# Reading an Interface: A Small Binder on the Edge of a Nuclease-Family Protein

The most distinctive residue of this site is a tyrosine in an exposed strand of the target. Its broad ring has an oily face and a polar hydroxyl, so a binder can meet it with grease, hydrogen bonds or both.

The target is a GIY-YIG nuclease family protein from Caldilinea; the family is named for a motif shared by many DNA-cutting enzymes. The binder is a 75-residue miniprotein. Nothing here has been made or tested in a laboratory: the structures and the effects on binding are all computed.

Target sequence: MEALLTVPASQGSYILLLLSSHPCAVTVGRLGHLTVEPGWYLYVGSALGPGGLRSRLRHHLQPARRLHWHIDYLRRVCDLRAIWYVVDVERWEHRWAQTLIQMGTRILRSGFGASDCRCPSHGFFLAEKPSLSQFQQQLYHFFPGHPSFYELALTFDGCDSN

Starting binder, the first parent sequence: MRPRITLYIPLSPDERARDRASPGVRIFVEDDFVVIEVDGDYDLGELDGAISSLNPRLAREARPFERRLRRAQQQ

## The Site

The distinctive residue is the target's Tyr150. In the starting model, the binder's first strand pairs with the target strand running from Phe149 to Thr155, through backbone hydrogen bonds from binder residues 4, 6 and 8. The binder's Leu7 and Phe65 rest against Tyr150, and its Arg68 hydrogen-bonds to it. On one side, binder residues 8, 30, 31 and 33 meet a target helix around Ser133, Gln136 and Tyr140. On the other, the binder's second helix covers the target's Leu5 and Thr6.

Each mutant below carries two substitutions and is compared with the parent sequence, the best design so far.

## The First Strand and the Target's Helix

The first mutant combines isoleucine 5 to asparagine with aspartate 32 to asparagine. Ile5 lies against the target's Thr6 and Leu152, while Asp32 only grazes the target's Gln137. The mutant outperforms its parent in silico, and both substitutions are carried forward. Asn5 now hydrogen-bonds to the target's Thr6, a plausible match of polar partners, while Asn32 makes no lasting contact. The binder's Pro3 also gains contact with the target's Leu152 and Leu154. Because the changes came together, neither can claim the gain.

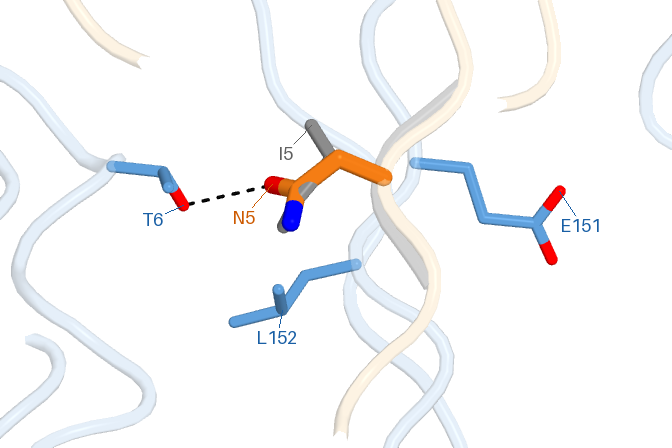
Isoleucine 5 to asparagine, with the old side chain in gray, the new one in orange and the target's Thr6, Glu151 and Leu152 in blue. Each close-up shows one of several predicted models, with close polar atoms joined by dashes; the text goes by what most predictions agree on, which may be fewer bonds.

The next mutant pairs threonine 6 to serine with phenylalanine 33 to isoleucine. Thr6 of the binder forms a backbone pair with the target's Glu151; Phe33 covers the target's Gln136 and Tyr140. This pair is predicted to boost binding, and it joins the parent sequence. Ser6 keeps the backbone pair. Ile33 touches the target's Ser133, Gln136 and Gln137, and the binder's Tyr8 shifts its contacts, reaching Ser133 and Phe149. Perhaps the smaller isoleucine suits this patch better than the broad phenylalanine, but the serine arrived with it.

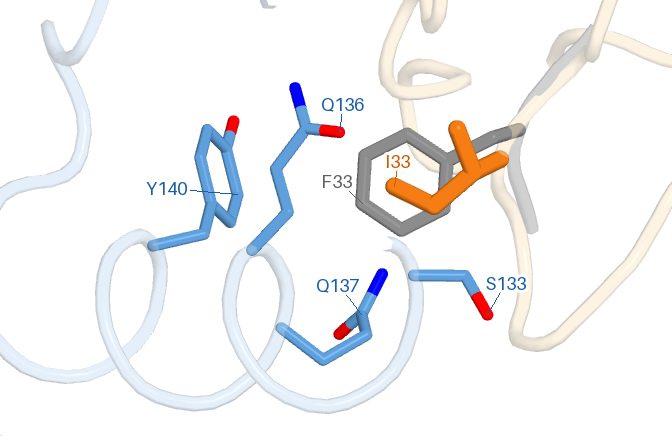
Phenylalanine 33 to isoleucine, with the target's Ser133, Gln136, Gln137 and Tyr140.

## The Second Helix Beside Leu5 and Thr6

Here leucine 69 becomes isoleucine and alanine 72 becomes tryptophan. Leu69 rests against the target's Thr6, and Ala72 against its Leu5. The mutant underperforms in silico, so the parent sequence stays. Ile69 loses its contact, whereas Trp72 spreads over the target's Glu2, Leu5 and Thr6. More contact at one position does not guarantee a better design; tryptophan's bulk may cost more than it brings, though the loss at position 69 could also contribute.

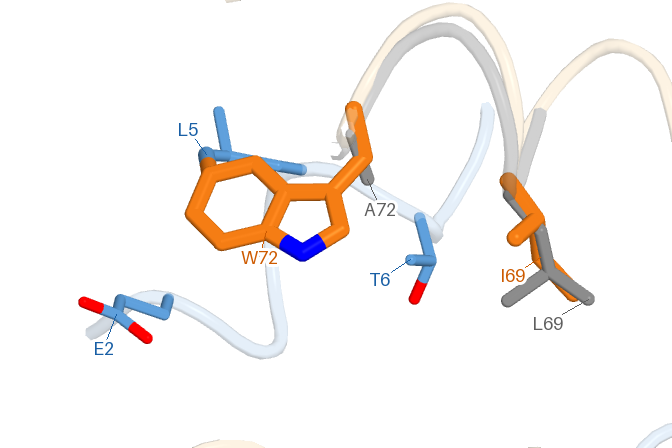
Leucine 69 to isoleucine and alanine 72 to tryptophan, with the target's Glu2, Leu5 and Thr6.

## Tyr8 and the Gln136 Patch

Tyrosine 8 to histidine comes with isoleucine 9 to threonine. In the parent, Tyr8 lies against the target's Leu132, Ser133, Phe149 and Glu151. Its side chain hydrogen-bonds to Glu151, and its backbone bonds to Gln136 and Phe149. Ile9 just brushes the target's Ser148. The mutant is predicted to diminish binding severely, and the parent is kept. The binder moves to a different placement, where neither new residue holds a contact. Histidine's smaller, more polar ring is probably a poor stand-in for tyrosine, although position 9 changed too.

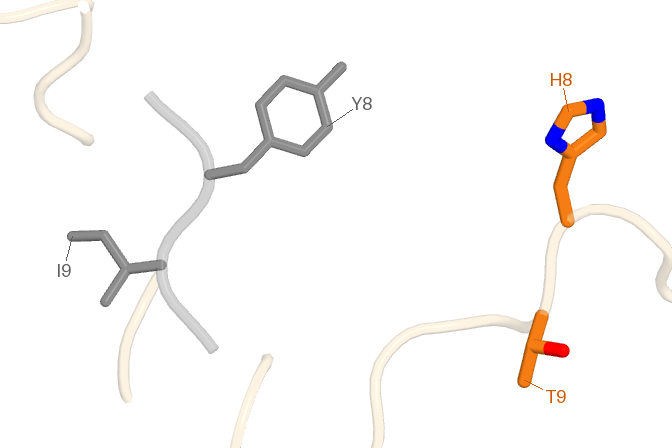
Tyrosine 8 to histidine and isoleucine 9 to threonine, the old binder laid onto the new pose, with no target residue close enough to be drawn.

Asparagine 5 to methionine is now tried with isoleucine 33 to glutamine. Asn5 touches and hydrogen-bonds to the target's Thr6; Ile33 touches its Ser133, Gln136 and Gln137. In silico, the mutant performs about as well as the parent sequence, which is retained. Met5 covers the target's Thr6 and Leu152, and Gln33 hydrogen-bonds to the backbone of Ser133 and to Gln136. Meanwhile the binder's Tyr8 gives up its packing against Phe149 and Glu151. These gains and losses may roughly cancel.

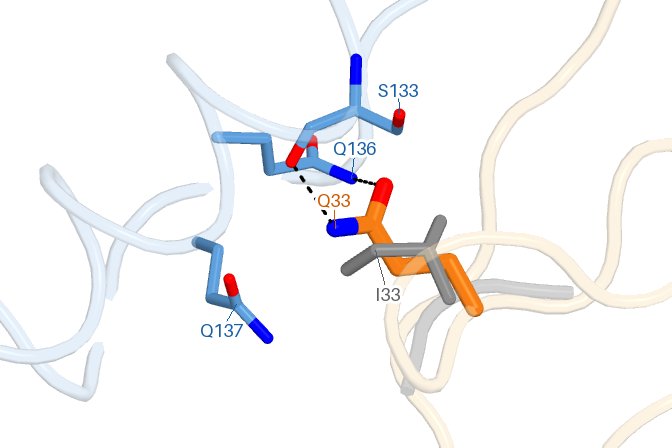
Isoleucine 33 to glutamine, with the target's Ser133, Gln136 and Gln137.

## Around Glu151 and Tyr150

In this mutant, serine 6 becomes aspartate and alanine 72 becomes valine. Ser6 holds the backbone pair with the target's Glu151, and Ala72 sits against its Leu5. The mutant falls far behind its parent in silico, and neither substitution is kept. The binder is placed differently, and both contacts vanish. A larger polar side chain may fit poorly at position 6, but the contacts cannot separate that from the change at 72.

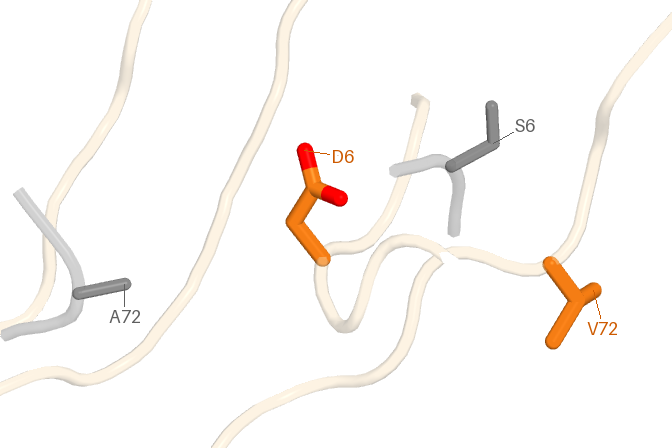
Serine 6 to aspartate and alanine 72 to valine, the old binder laid onto the new pose, with no target residue close enough to be drawn.

Two helix residues change next: phenylalanine 65 to valine and leucine 69 to serine. Phe65 rests on the target's Tyr150, and Leu69 on its Thr6. Binding is predicted to diminish greatly, leaving the parent sequence unchanged. The placement shifts, and neither position keeps its contact. Both substitutions remove oily surface, which probably weakens the helix's hold, but their shares cannot be told apart.

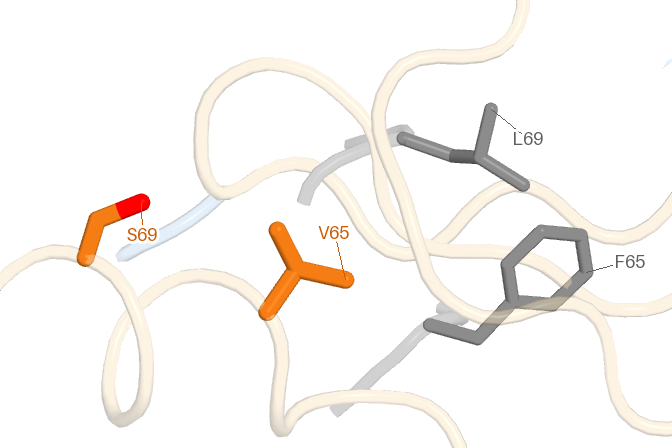
Phenylalanine 65 to valine and leucine 69 to serine, the old binder laid onto the new pose, with no target residue close enough to be drawn.

Another mutant takes serine 6 to asparagine and phenylalanine 65 to histidine. The parent residues supply the backbone pair with the target's Glu151 and the contact with its Tyr150. The mutant underperforms by a wide margin in silico, and the parent stands. In a changed placement, Asn6 touches nothing lastingly and His65 merely skims the target's His146. Histidine is aromatic, but smaller and more polar than phenylalanine, which may explain part of the loss.

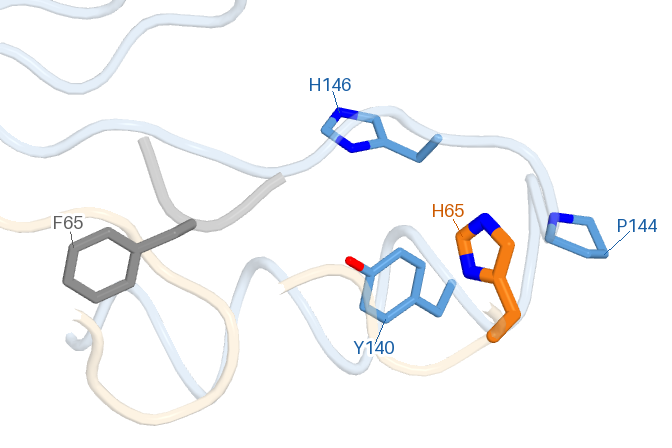
Phenylalanine 65 to histidine, the old binder laid onto the new pose, with the target's Tyr140, Pro144 and His146.

## Along the First Strand

Arginine 4 to glutamate is combined with proline 10 to alanine. Arg4 forms a backbone pair with the target's Ala153; Pro10 lightly meets its Gln136 and Ser148. The result is about level with the parent sequence in silico, and neither substitution is adopted. Glu4 keeps the backbone pair, which presumably depends little on the side chain's charge. Ala10 settles against the target's Tyr140, while the binder's Glu30 and Asp31 lose hydrogen bonds to Ser133 and Gln137.

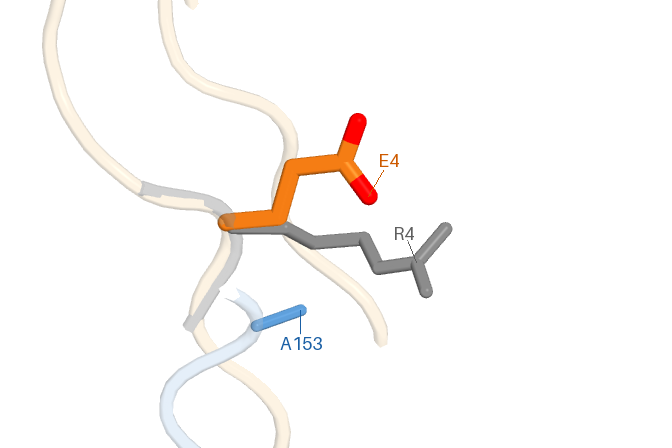
Arginine 4 to glutamate, with the target's Ala153.

The next pair is arginine 2 to tyrosine and tyrosine 8 to asparagine. Arg2 forms a salt bridge with the target's Glu2, and Tyr8 has the broad set of contacts described earlier. This mutant is predicted to diminish binding severely; the parent sequence carries on. The binder again lands elsewhere, without lasting contacts from either new residue. Asparagine is much smaller than tyrosine and has no ring, a likely handicap at position 8, though the salt bridge disappears as well.

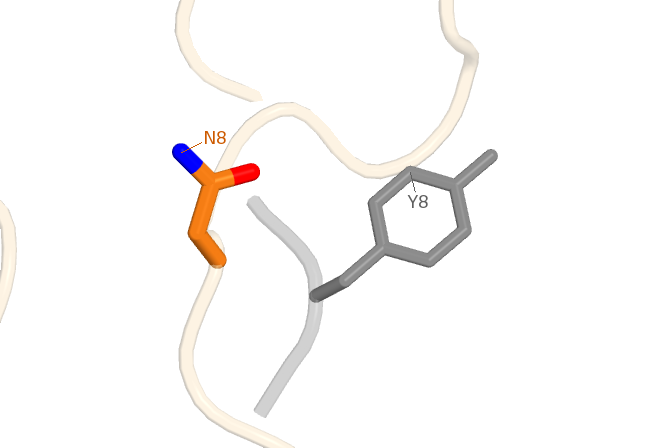
Tyrosine 8 to asparagine, the old binder laid onto the new pose, with no target residue close enough to be drawn.

## Tyr150 and the Neighbouring Helix

Phenylalanine 65 to aspartate is joined by arginine 68 to serine. Phe65 covers the target's Tyr150. Arg68 also lies against Tyr150, along with Thr6 and Pro8, and its side chain hydrogen-bonds to Tyr150 and to the backbone of Thr6. In silico, the mutant trails its parent badly, and both substitutions are dropped. No trustworthy placement emerges, so there are no new contacts to interpret. A charged aspartate is probably a poor replacement for an oily ring, but the loss of Arg68 may matter too.

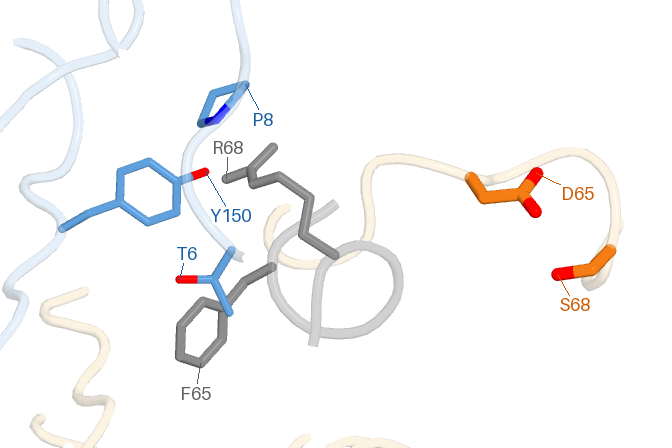
Phenylalanine 65 to aspartate and arginine 68 to serine, the variant laid onto the earlier design's pose, with the target's Thr6, Pro8 and Tyr150.

Position 8 returns with tyrosine 8 to methionine, alongside isoleucine 9 to tyrosine. The parent's Tyr8 combines ring contacts with a side-chain hydrogen bond to the target's Glu151, while Ile9 grazes Ser148. The mutant is far weaker than the parent by prediction, and the parent remains. The placement changes and both positions lose touch with the site. Methionine is oily but cannot replace the hydroxyl's hydrogen bond, a plausible part of the loss; the new Tyr9 clouds the picture.

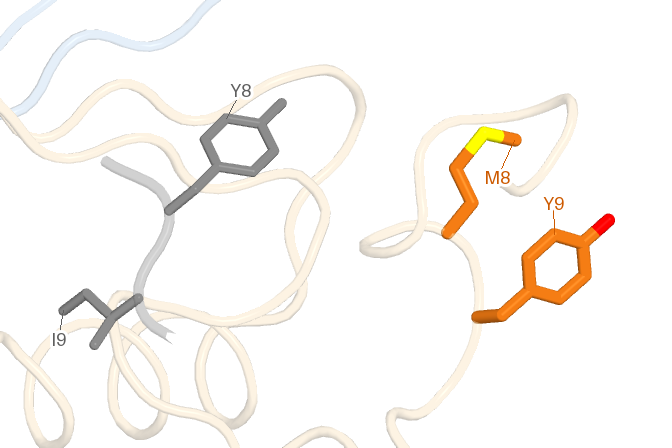
Tyrosine 8 to methionine and isoleucine 9 to tyrosine, the old binder laid onto the new pose, with no target residue close enough to be drawn.

Glutamate 30 to tyrosine and isoleucine 33 to methionine both face the target's helix. Glu30 hydrogen-bonds to the target's Ser133, and Ile33 touches Ser133, Gln136 and Gln137. The pair is predicted to diminish binding, and the parent sequence holds. Tyr30 still lies against Ser133 but lacks the hydrogen bond; Met33 keeps only Gln136. The binder's Tyr8 also loses its packing against Phe149. This thinner set of contacts is a reasonable explanation, but it belongs to the pair.

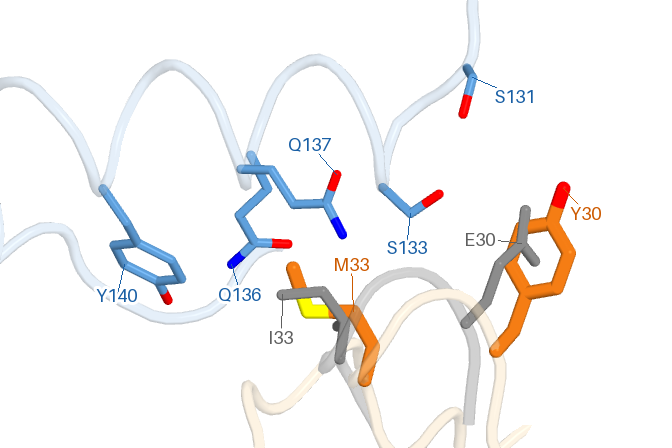
Glutamate 30 to tyrosine and isoleucine 33 to methionine, with the target's Ser131, Ser133, Gln136, Gln137 and Tyr140.

In the following mutant, arginine 2 becomes lysine and phenylalanine 65 becomes lysine. Arg2 bridges to the target's Glu2, and Phe65 rests on its Tyr150. The mutant underperforms heavily in silico, so neither lysine enters the parent sequence. The model finds no placement it can trust. Lysine at position 2 preserves the positive charge, whereas lysine at 65 trades an oily ring for a charge; the second change is the likelier problem, though not an isolated one.

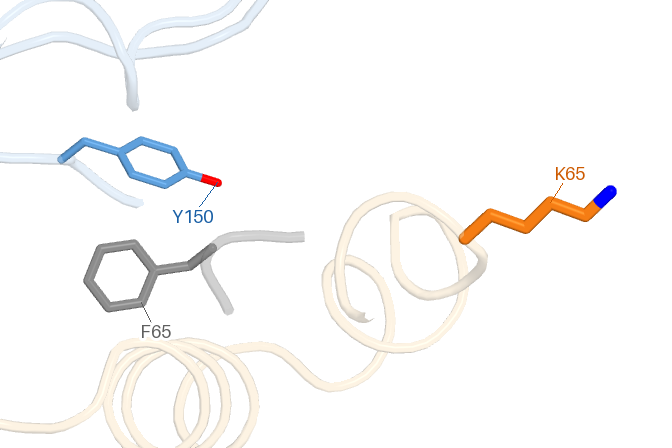
Phenylalanine 65 to lysine, the variant laid onto the earlier design's pose, with the target's Tyr150.

## The Strand's Beginning and the Helix's End

Proline 3 to valine is paired with arginine 68 to alanine. Pro3 touches the target's Ala3, and Arg68 has its contacts and hydrogen bonds around Thr6, Pro8 and Tyr150. The mutant outperforms its parent in silico, and both substitutions are carried forward. Val3 reaches the target's Ala3, Leu152 and Leu154, an oily match that may help. Ala68 retains only Thr6. Elsewhere, the binder's Met1 gains Leu154 and Phe156, and Arg2 forms a backbone pair with Thr155. The gain still belongs to the pair.

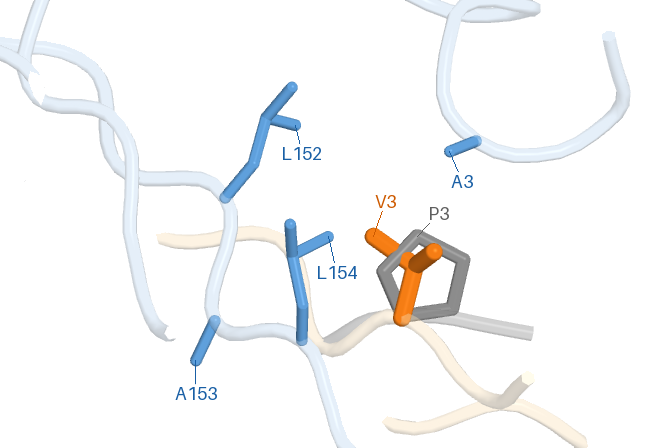
Proline 3 to valine, with the target's Ala3, Leu152, Ala153 and Leu154.

Arginine 2 to tyrosine is tested again, now with glutamine 75 to methionine. In the new parent, Arg2 pairs through its backbone with the target's Thr155, and Gln75 lies against its Leu5. Predicted binding is essentially unchanged, and the parent sequence stays. Tyr2 keeps the backbone pair and adds packing against Thr155; Met75 keeps Leu5. The preserved contacts fit the level result.

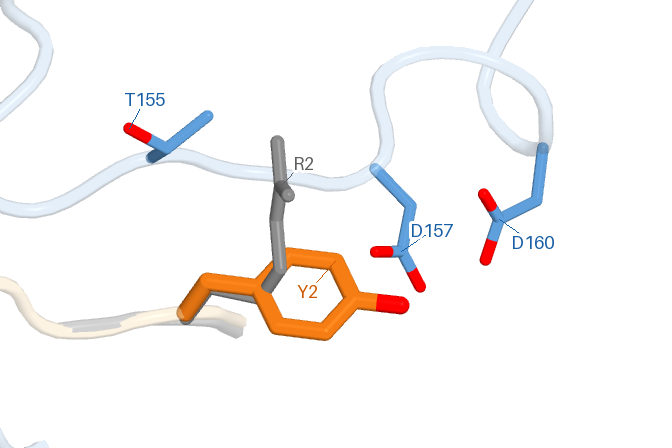
Arginine 2 to tyrosine, with the target's Thr155, Asp157 and Asp160.

Leucine 7 to histidine accompanies glutamate 30 to lysine. Leu7 rests against the target's Tyr150, and Glu30 touches and hydrogen-bonds to its Ser133. The mutant roughly matches the parent in silico and does not replace it. His7 keeps Tyr150 and gains a hydrogen bond to Ser148, while Lys30 only skims Ser131 and Ser133. A gain at one position may offset a loss at the other.

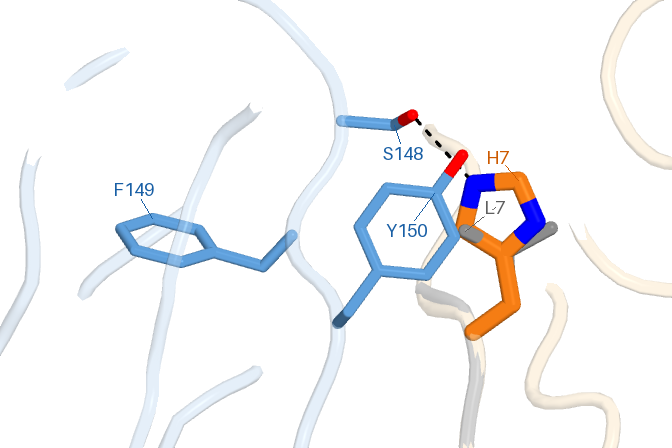
Leucine 7 to histidine, with the target's Ser148, Phe149 and Tyr150.

## The Whole Interface

The best design overall is the parent sequence that gained valine 3 and alanine 68. It also carries asparagine 5, serine 6, asparagine 32 and isoleucine 33, and is predicted to be far better than the starting binder.

Final binder: MRVRNSLYIPLSPDERARDRASPGVRIFVEDNIVVIEVDGDYDLGELDGAISSLNPRLAREARPFERALRRAQQQ

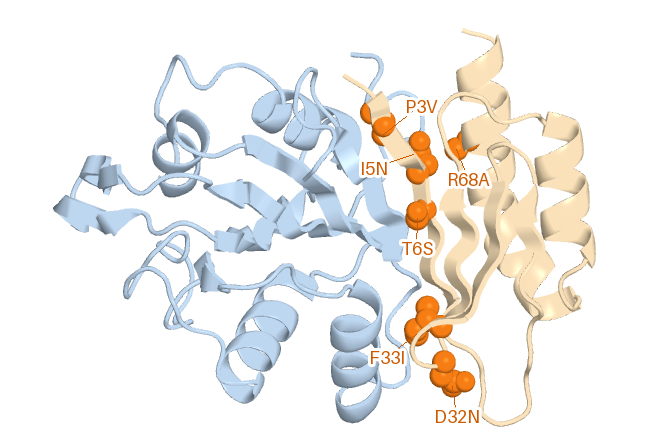
The whole final complex, with the target in pale blue, the binder in pale orange and the side chains that differ from the start as orange spheres.

## What This Target Wants from a Binder

The predictions favor a strand that pairs with the target's exposed edge, flanked by a helix that covers Tyr150, Thr6 and Leu5. Two binder positions stand out. At position 8, they favor tyrosine, which offers both a ring and a hydroxyl; histidine, asparagine and methionine all came with large losses. At position 65, they favor phenylalanine against Tyr150; valine, histidine, aspartate and lysine fared just as badly. Every one of those mutants carried a second change, so the pattern is suggestive rather than proven.

At position 6, small serine is the favored choice, and aspartate and asparagine look risky. Position 3 appears to suit oily valine. Position 5 accepts asparagine or methionine, and position 33 isoleucine or glutamine, with methionine at 33 less promising. On the helix, leucine 69 and a small alanine 72 are the safer choices, since every pair that altered them lost ground. Arginine 68 seems dispensable, because alanine there was part of an improvement.

Other positions look more forgiving: arginine or glutamate at 4, leucine or histidine at 7, proline or alanine at 10, and glutamine or methionine at 75. Tyrosine at 2 was neutral in the later parent, which makes asparagine 8 the likelier culprit in their earlier joint failure. At position 30, glutamate keeps a hydrogen bond to Ser133 that lysine and tyrosine lose, although the lysine pair held level. Position 9 changed only alongside position 8, so its own preference remains unknown.

In short, the predictions favor keeping the two aromatic anchors and the strand pairing, and avoiding charge at position 65, larger polar groups at position 6 and added bulk at position 72.